# Side-chain substitutions in a minibinder against an IS200-like transposase domain

The starting design was a 74-residue minibinder whose third helix lay across the strands of a bacterial transposase IS200-like domain-containing protein. All structures and binding outcomes were computed predictions, and none was measured experimentally.

Target sequence: MKKQALNTLHHSVFNIHYHLVLMTKYRRLCITPEVAAYLESQYKRLLETWDCKLLECNGEPDHLHLLISANPKIQPSKMVNSLKTATSRLVRKEFSEHLGRFYWKPVFYSRSYCLVSCGGAPLDIVKQYLDQQEGFD

Starting binder: MTREEKYKKFMKNARKGAKEGLKDYNSPAAERAYELAEELAEKIFKKYDLDEEDVENGEVVVKVFAKKYLKMLQ

Co-folded model of the target and the binder:
Amino acid sequence: MKKQALNTLHHSVFNIHYHLVLMTKYRRLCITPEVAAYLESQYKRLLETWDCKLLECNGEPDHLHLLISANPKIQPSKMVNSLKTATSRLVRKEFSEHLGRFYWKPVFYSRSYCLVSCGGAPLDIVKQYLDQQEGFD
Amino acid sequence: MTREEKYKKFMKNARKGAKEGLKDYNSPAAERAYELAEELAEKIFKKYDLDEEDVENGEVVVKVFAKKYLKMLQ
């Protein structure tokens, strides 16, 4: 509640690094270089609204691997769900003809994703897998 | 599928992913990266109630992290 200004001479802000793996629904090979570039630009913009920063984005035809610097106060599952929901809608609109050859429903991502957090030290990796399926399906 | 059948299939897919991610490397670091990738796969299966899509997607997840582990160990 109250800030202790006298005792904060050495305070610092530490972000948590996450590796996020997002996969296409049914592992369709629909991520072209153009789709990947578009998604990267949208991830960068949207992550900033979460006080997070996109550090890397690598795309292959059936998945994307993001490295994210995240404010430790965010809830990771909410951030990822927001990101997936928004970019699924955006990519399906921007590439509607292309994606229509792969999907006849309004889908893009697999429900599951893998999120693994990194510790505060550069070489420490904290493995965490958060699956959207927790609970009843 | 039974839980046993899911485990066998998930681990088969995970091992395929790890091998693909490490296919160009034959070193002690690559052997260790493979072991870490298998450990990750075991933890994922143990922690989550995976459906069939998750079982198939384990290949991609483990491939990504096998490559990452190798990079860290070199």
């Amino acid at each position: 509640m109250k800030k202790q200004a006298l005792n904060t001479l050495h305070h610092s802000v530490f972000n948590i690094h996450y590796h996020l793996v997002l996969m296409t629904k049914y592992r369709r090979l629909c991520i072209t270089p153009e789709v990947a570039a578009y998604l990267e630009s949208q991830y960068k913009r949207l992550l900033e609204t979460w006080d997070c920063k996109l550090l890397e984005c690598n795309g292959e035809p059936d998945h994307l691997h993001l490295l994210i610097s995240a404010n430790p106060k965010i809830q990771p599952s909410k951030m990822v769900n927001s990101l997936k929901t928004a970019t699924s809608r955006l990519v399906r609109k921007e590439f509607s003809e292309h994606l229509g050859r792969f999907y006849w429903k309004p889908v893009f991502y697999s429900r599951s994703y893998c999120l693994v957090s990194c510790g505060g030290a550069p070489l420490d990796i904290v493995k965490q897998y958060l699956d959207q399926q927790e609970g009843f399906d | 599928m039974t839980r046993e059948e899911k485990y066998k299939k998930f681990m088969k897919n995970a091992r395929k992913g790890a091998k693909e991610g490490l296919k160009d490397y034959n070193s002690p670091a690559a052997e260790r990266a493979y072991e870490l990738a298998e450990e990750l796969a075991e933890k994922i299966f143990k922690k989550y109630d995976l459906d069939e899509e998750d079982v198939e997607n384990g290949e991609v997840v483990v491939k990504v992290f096998a490559k990452k582990y190798l990079k860290m160990l070199q």

Binder Val60, Val61, Val64 and Phe65 covered a patch that included target His19, Val21, Met23, Cys114 and Val116. Nearby, binder Asp51, Glu53, Asp54, Asn57 and Glu59 made polar contacts with the target loops bearing Lys25, Arg27 and Ser110 to Ser112. Each mutant was compared with the best design so far, termed the parent sequence.

## 1. p.Glu59Asp + p.Phe65Asn

This mutant was predicted to bind far more weakly than the parent sequence and had no reliable pose. Binder Glu59 had paired with target Arg27, and Phe65 had rested against target His19, Cys114 and Val116. Shortening the acid or losing nonpolar cover could have been responsible.

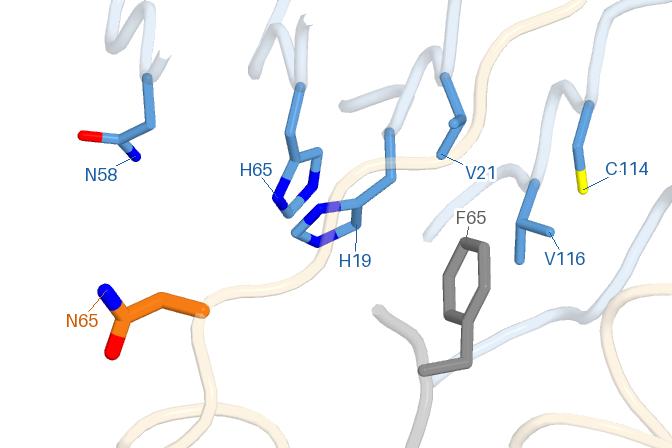
p.Phe65Asn laid onto the parent pose near target His19, Cys114 and Val116, with the old side chain gray, the new one orange and target residues blue. Dashes in these pictures mark polar contacts in a single prediction; the discussion ignores those that don't recur across predictions.

## 2. p.Glu56Lys + p.Phe65Arg + p.Lys68Tyr + p.Tyr69Leu

These substitutions scored far below the parent sequence, leaving the placement uncertain. Binder Glu56 had made a backbone hydrogen bond to target Arg27, while Phe65 and Lys68 had touched target His19; Tyr69 lacked a steady partner. Arginine plausibly suited the largely nonpolar site of Phe65 poorly.

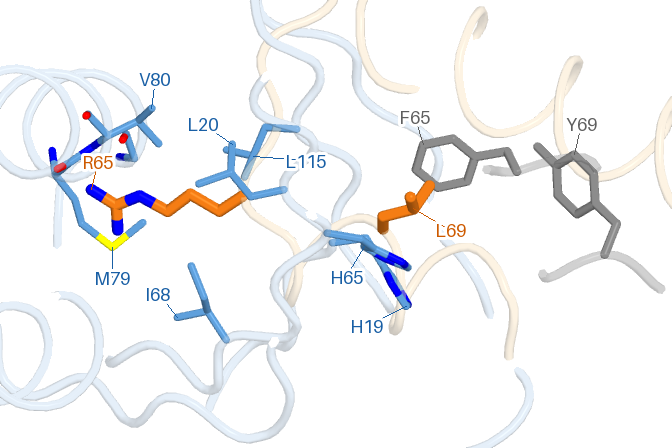
p.Phe65Arg and p.Tyr69Leu laid onto the parent pose, with target His19, Leu20 and Leu115.

## 3. p.Asp49Gly + p.Glu53Val + p.Val64Ile + p.Phe65Tyr

Predicted binding was much weaker, and no dependable pose emerged. Valine could not reproduce the salt bridges from binder Glu53 to target Lys25 and Arg111. Extra bulk at binder position 64 and a hydroxyl at 65 may also have disturbed packing on the strands.

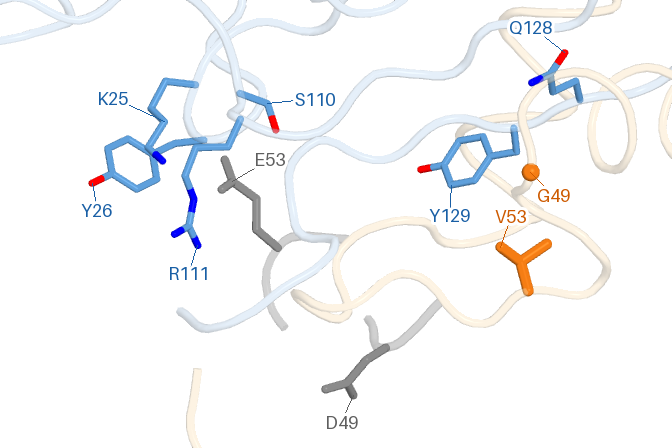
p.Glu53Val and p.Asp49Gly overlaid on the parent pose, with target Lys25, Ser110 and Arg111.

## 4. p.Asn57Asp + p.Glu59Ser + p.Val61Pro

The mutant scored far below the parent sequence and could not be placed reliably. Binder Asn57 had hydrogen-bonded to target Ser110 and Ser112, and Val61 had met target Met23 and Cys114. Proline may have distorted the binding helix, while serine removed the charge facing target Arg27.

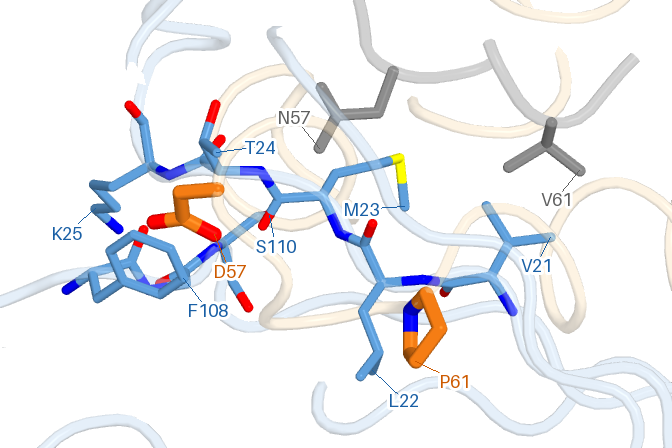
p.Asn57Asp and p.Val61Pro overlaid on the parent pose, with target Met23 and Ser110.

## 5. p.Lys47Gln + p.Asn57Leu

This pair was predicted to bind much more weakly, with no settled pose. Binder Lys47 had made no steady contact. Leucine could not supply the side-chain hydrogen bonds of Asn57 to the target serines, which may have mattered in this background, although neither substitution was tested alone.

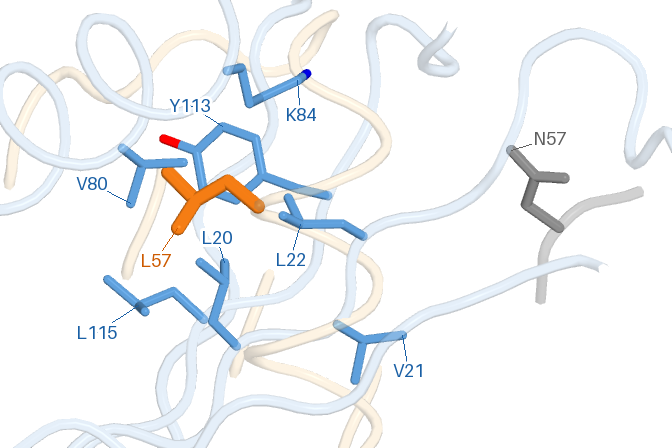
p.Asn57Leu laid onto the parent pose, with target Val21, Leu22 and Tyr113.

## 6. p.Tyr48His + p.Asp51Glu + p.Val60Phe

The combination scored far below the parent sequence, and its orientation was unresolved. Binder Val60 had nestled among target Met23, Arg27 and His63, where a phenyl ring may not have fitted. Lengthening Asp51 could also have upset its salt bridge with target Arg111.

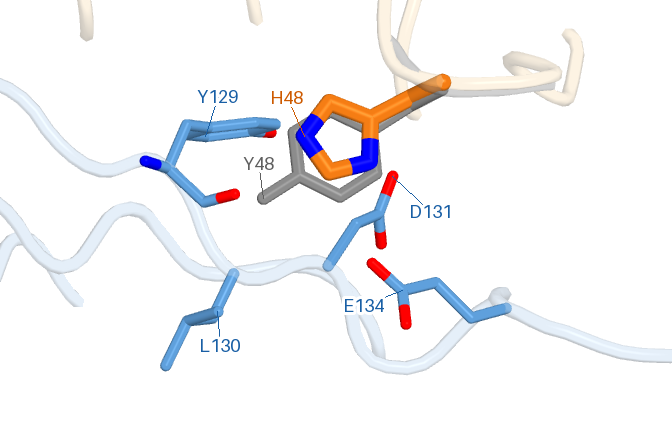
p.Tyr48His overlaid on the parent pose, with target Tyr129 and Leu130.

## 7. p.Lys47Gln + p.Leu50Phe + p.Asp51Ala + p.Val61Arg

Far weaker binding was predicted, without a trustworthy pose. Alanine removed the binder acid that had paired with target Arg111. Arginine introduced a long, charged chain where Val61 had met target Met23 and Cys114, probably a poor match for those nonpolar neighbours.

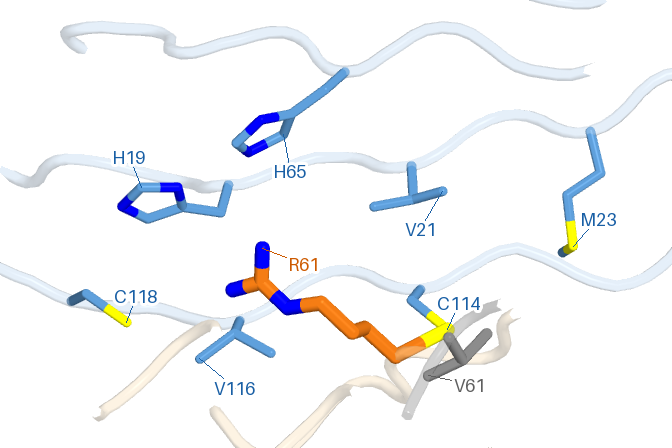
p.Val61Arg with target Val21, Met23 and Cys114.

## 8. p.Asp54Ser + p.Phe65His + p.Lys68Arg

This mutant scored far below the parent sequence and lacked a clear binding mode. Binder Asp54 had hydrogen-bonded to target Ser112, and Phe65 and Lys68 had leaned on target His19. Histidine preserved a ring at binder position 65, but its polarity may have been unfavourable.

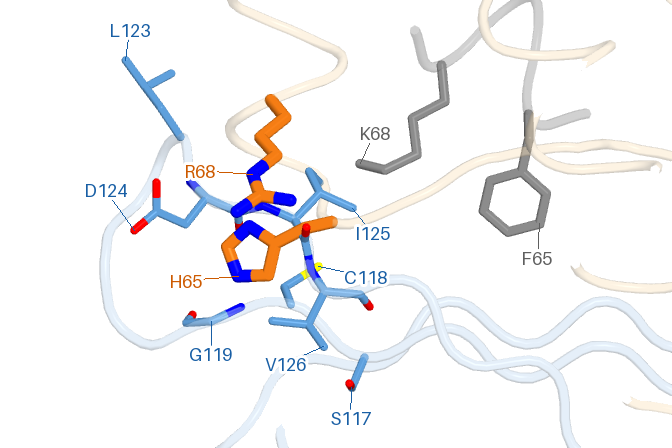
p.Phe65His and p.Lys68Arg laid onto the parent pose, with target Cys118, Leu123 and Ile125.

## 9. p.Lys43Thr + p.Asp51Asn + p.Lys68Val + p.Met72Glu

This mutant was predicted to bind far more tightly and became the parent sequence. The pose shifted: binder Val68 kept the contact with target His19, Glu72 lay against target Leu123 whereas methionine had met Ile125, and Lys71 gained a salt bridge with target Glu56. Binder Thr43 only grazed target Ile125, and Asn51 brushed target Arg111 without the former salt bridge. A compact, nonpolar residue at 68 may have helped the helix settle, but no single substitution could be credited.

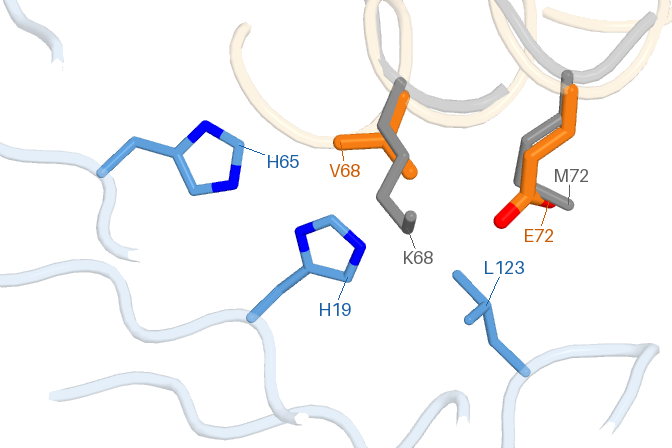
p.Lys68Val and p.Met72Glu with target His19 and Leu123, the old binder laid onto the new pose.

## 10. p.Leu50Phe + p.Lys71Leu

The pair scored far below the new parent sequence and gave no reliable pose. Binder Leu50 had rested on target Tyr129, and Lys71 had paired with target Glu56. Crowding at the former site or loss of charge at the latter could have contributed.

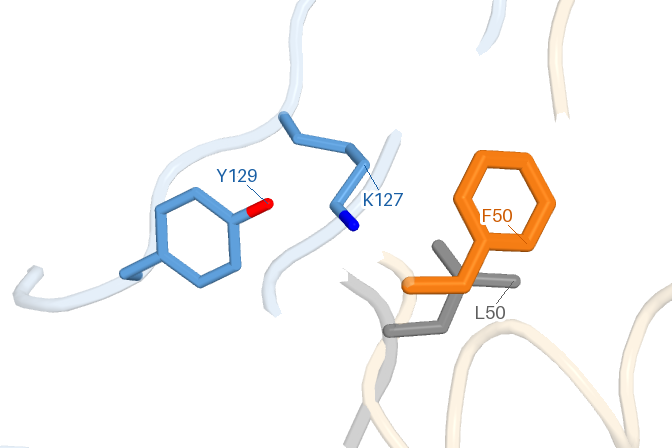
p.Leu50Phe with target Lys127 and Tyr129.

## 11. p.Pro28Glu + p.Glu53Asp + p.Asn57Leu + p.Phe65Met

The mutant scored about level with the parent sequence and was not carried forward. In a shifted pose, binder Asp53 lost the links to target Lys25 and Ser110. Binder Leu57 retained target Met23 but not the Ser110 hydrogen bond, Val61 left Met23, and Met65 still covered target His19 and Val116. New contacts from binder Ile44 and Tyr48 to target Ile125 may have offset the losses.

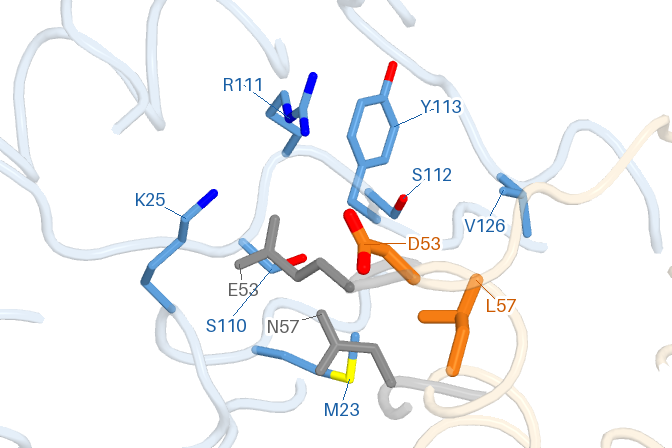
p.Asn57Leu and p.Glu53Asp with target Met23, Lys25 and Ser110.

## 12. p.Lys23Glu + p.Tyr48Phe + p.Asn57Asp + p.Val64Ala

These substitutions were predicted to weaken binding greatly. Binder Phe48 lost the hydrogen bond to the backbone of target Lys127, and Ala64 scarcely reached target Val21, against which valine had packed. Binder Asp57 preserved the asparagine's contacts, so the losses at 48 and 64 seemed likelier causes, apparently outweighing contacts gained elsewhere.

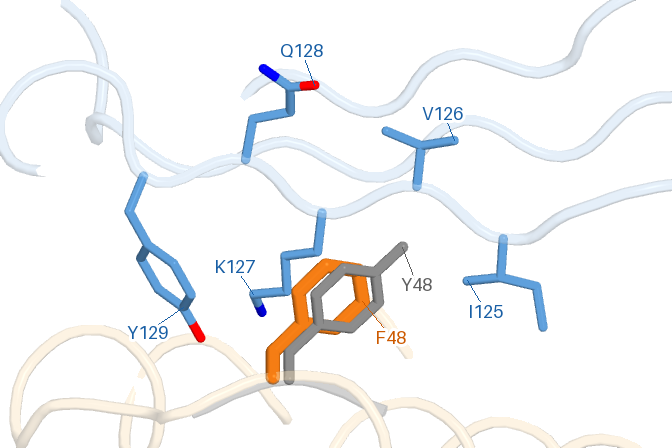
p.Tyr48Phe with target Val126 and Lys127.

## 13. p.Glu53Tyr + p.Asn57Gln + p.Val64Trp

The mutant scored far below the parent sequence, with no convincing placement. Tryptophan was probably too large for the site of binder Val64 against target Val21 and His65. Tyrosine removed the charge facing target Lys25, and the hydrogen bonds from binder positions 53 and 57 to target Ser110 were also at risk.

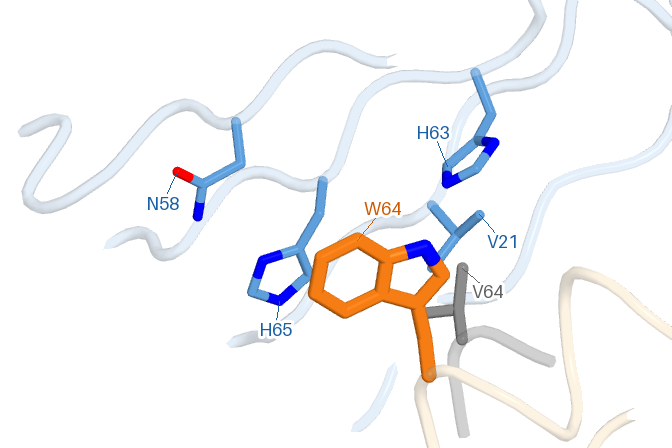
p.Val64Trp with target Val21, His63 and His65.

## 14. p.Ile44Thr + p.Val60Leu

This pair was predicted to bind far more weakly. Binder Leu60 kept target Met23, Arg27 and His63 as neighbours, and Thr44 lost a marginal contact with target Tyr129. Although binder Glu72 gained target Cys118, Lys63 and Lys67 lost their salt bridges to target Glu60, perhaps because the larger leucine altered the local fit.

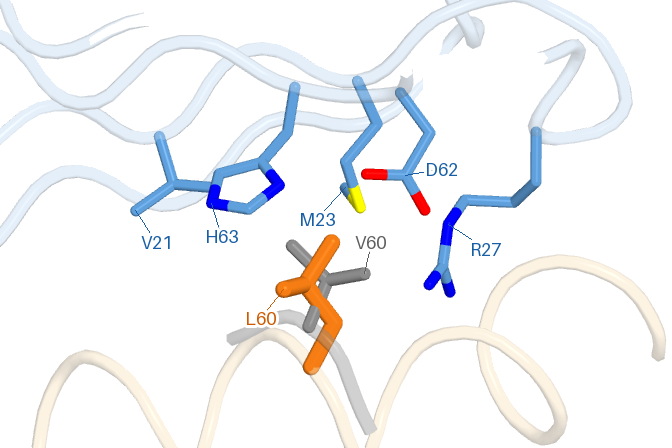
p.Val60Leu with target Met23, Arg27 and His63.

## 15. p.Gly21Ala + p.Asn26Asp + p.Phe65Met

The mutant scored above the parent sequence and replaced it. Binder Met65 retained target His19 and Val116 but not Val21. Binder Glu53 exchanged target Ser110 for the Tyr26 backbone and packing against Lys25, and Asp54 gained a salt bridge with target Arg111, while binder Lys67 and Lys71 lost theirs. Binder Ala21 and Asp26 had no steady target contact. Either flexible packing by methionine or stabilisation of the first helix by alanine might have helped.

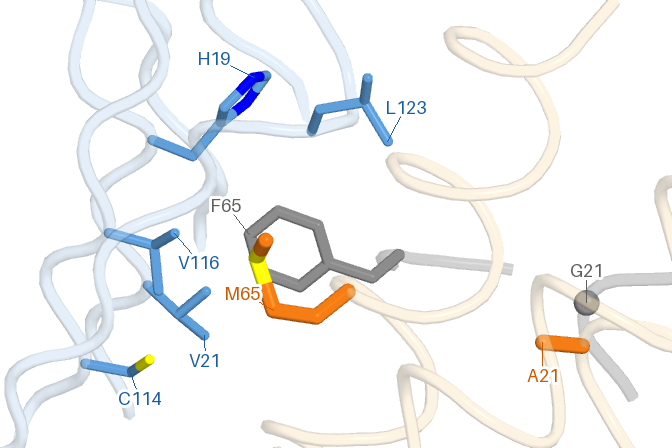
p.Phe65Met and p.Gly21Ala with target His19, Val21 and Val116.

## 16. p.Lys12Glu + p.Lys47Asn

Tighter binding was predicted, and both substitutions were kept. Neither position touched the target steadily before or after, so the contacts did not explain the gain.

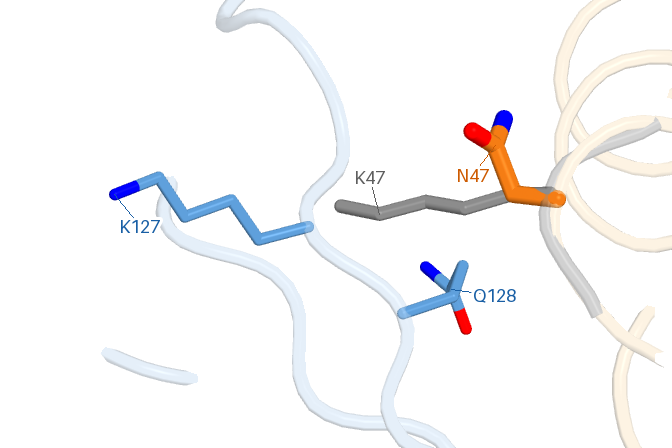
p.Lys47Asn with target Lys127 and Gln128.

## The resulting design and the target's preferences

Mutant 16, which also carried the substitutions of mutants 9 and 15, was the best overall. It scored far above the starting design, with a confidently predicted interface.

Final binder: MTREEKYKKFMENARKGAKEALKDYDSPAAERAYELAEELAETIFKNYDLNEEDVENGEVVVKVMAKVYLKELQ

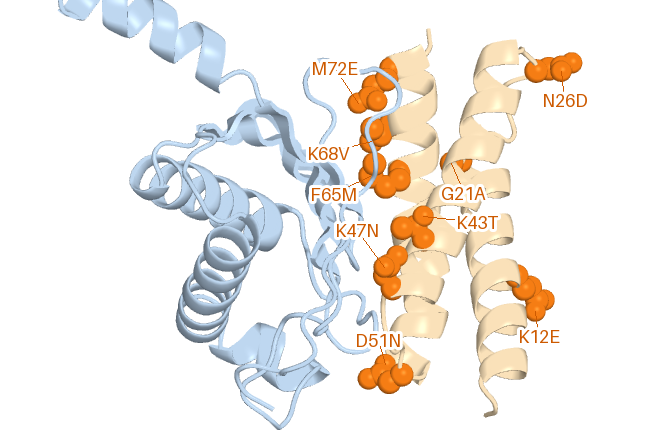
The final complex, with the target pale blue, the binder pale orange and side chains differing from the start as orange spheres.

The predictions favoured a nonpolar face on the binder's third helix: valines at 60, 61 and 64 over target Met23, Val21 and their neighbours, methionine or phenylalanine at 65 against target His19 and Val116, and valine at 68 beside His19. Around this core, binder Glu53, Asp54 and Glu59 complemented target Lys25, Arg111 and Arg27, respectively. Binder Asn57 bonded to target Ser110 and Ser112, Tyr48 engaged target Tyr129, and Lys71 again paired with target Glu56 in the final model.

The predictions disfavoured mutants carrying larger residues at binder position 60, a change of size at 64, proline or arginine at 61, or polar groups at 65. Because every mutant combined substitutions, these positional preferences remained inferences.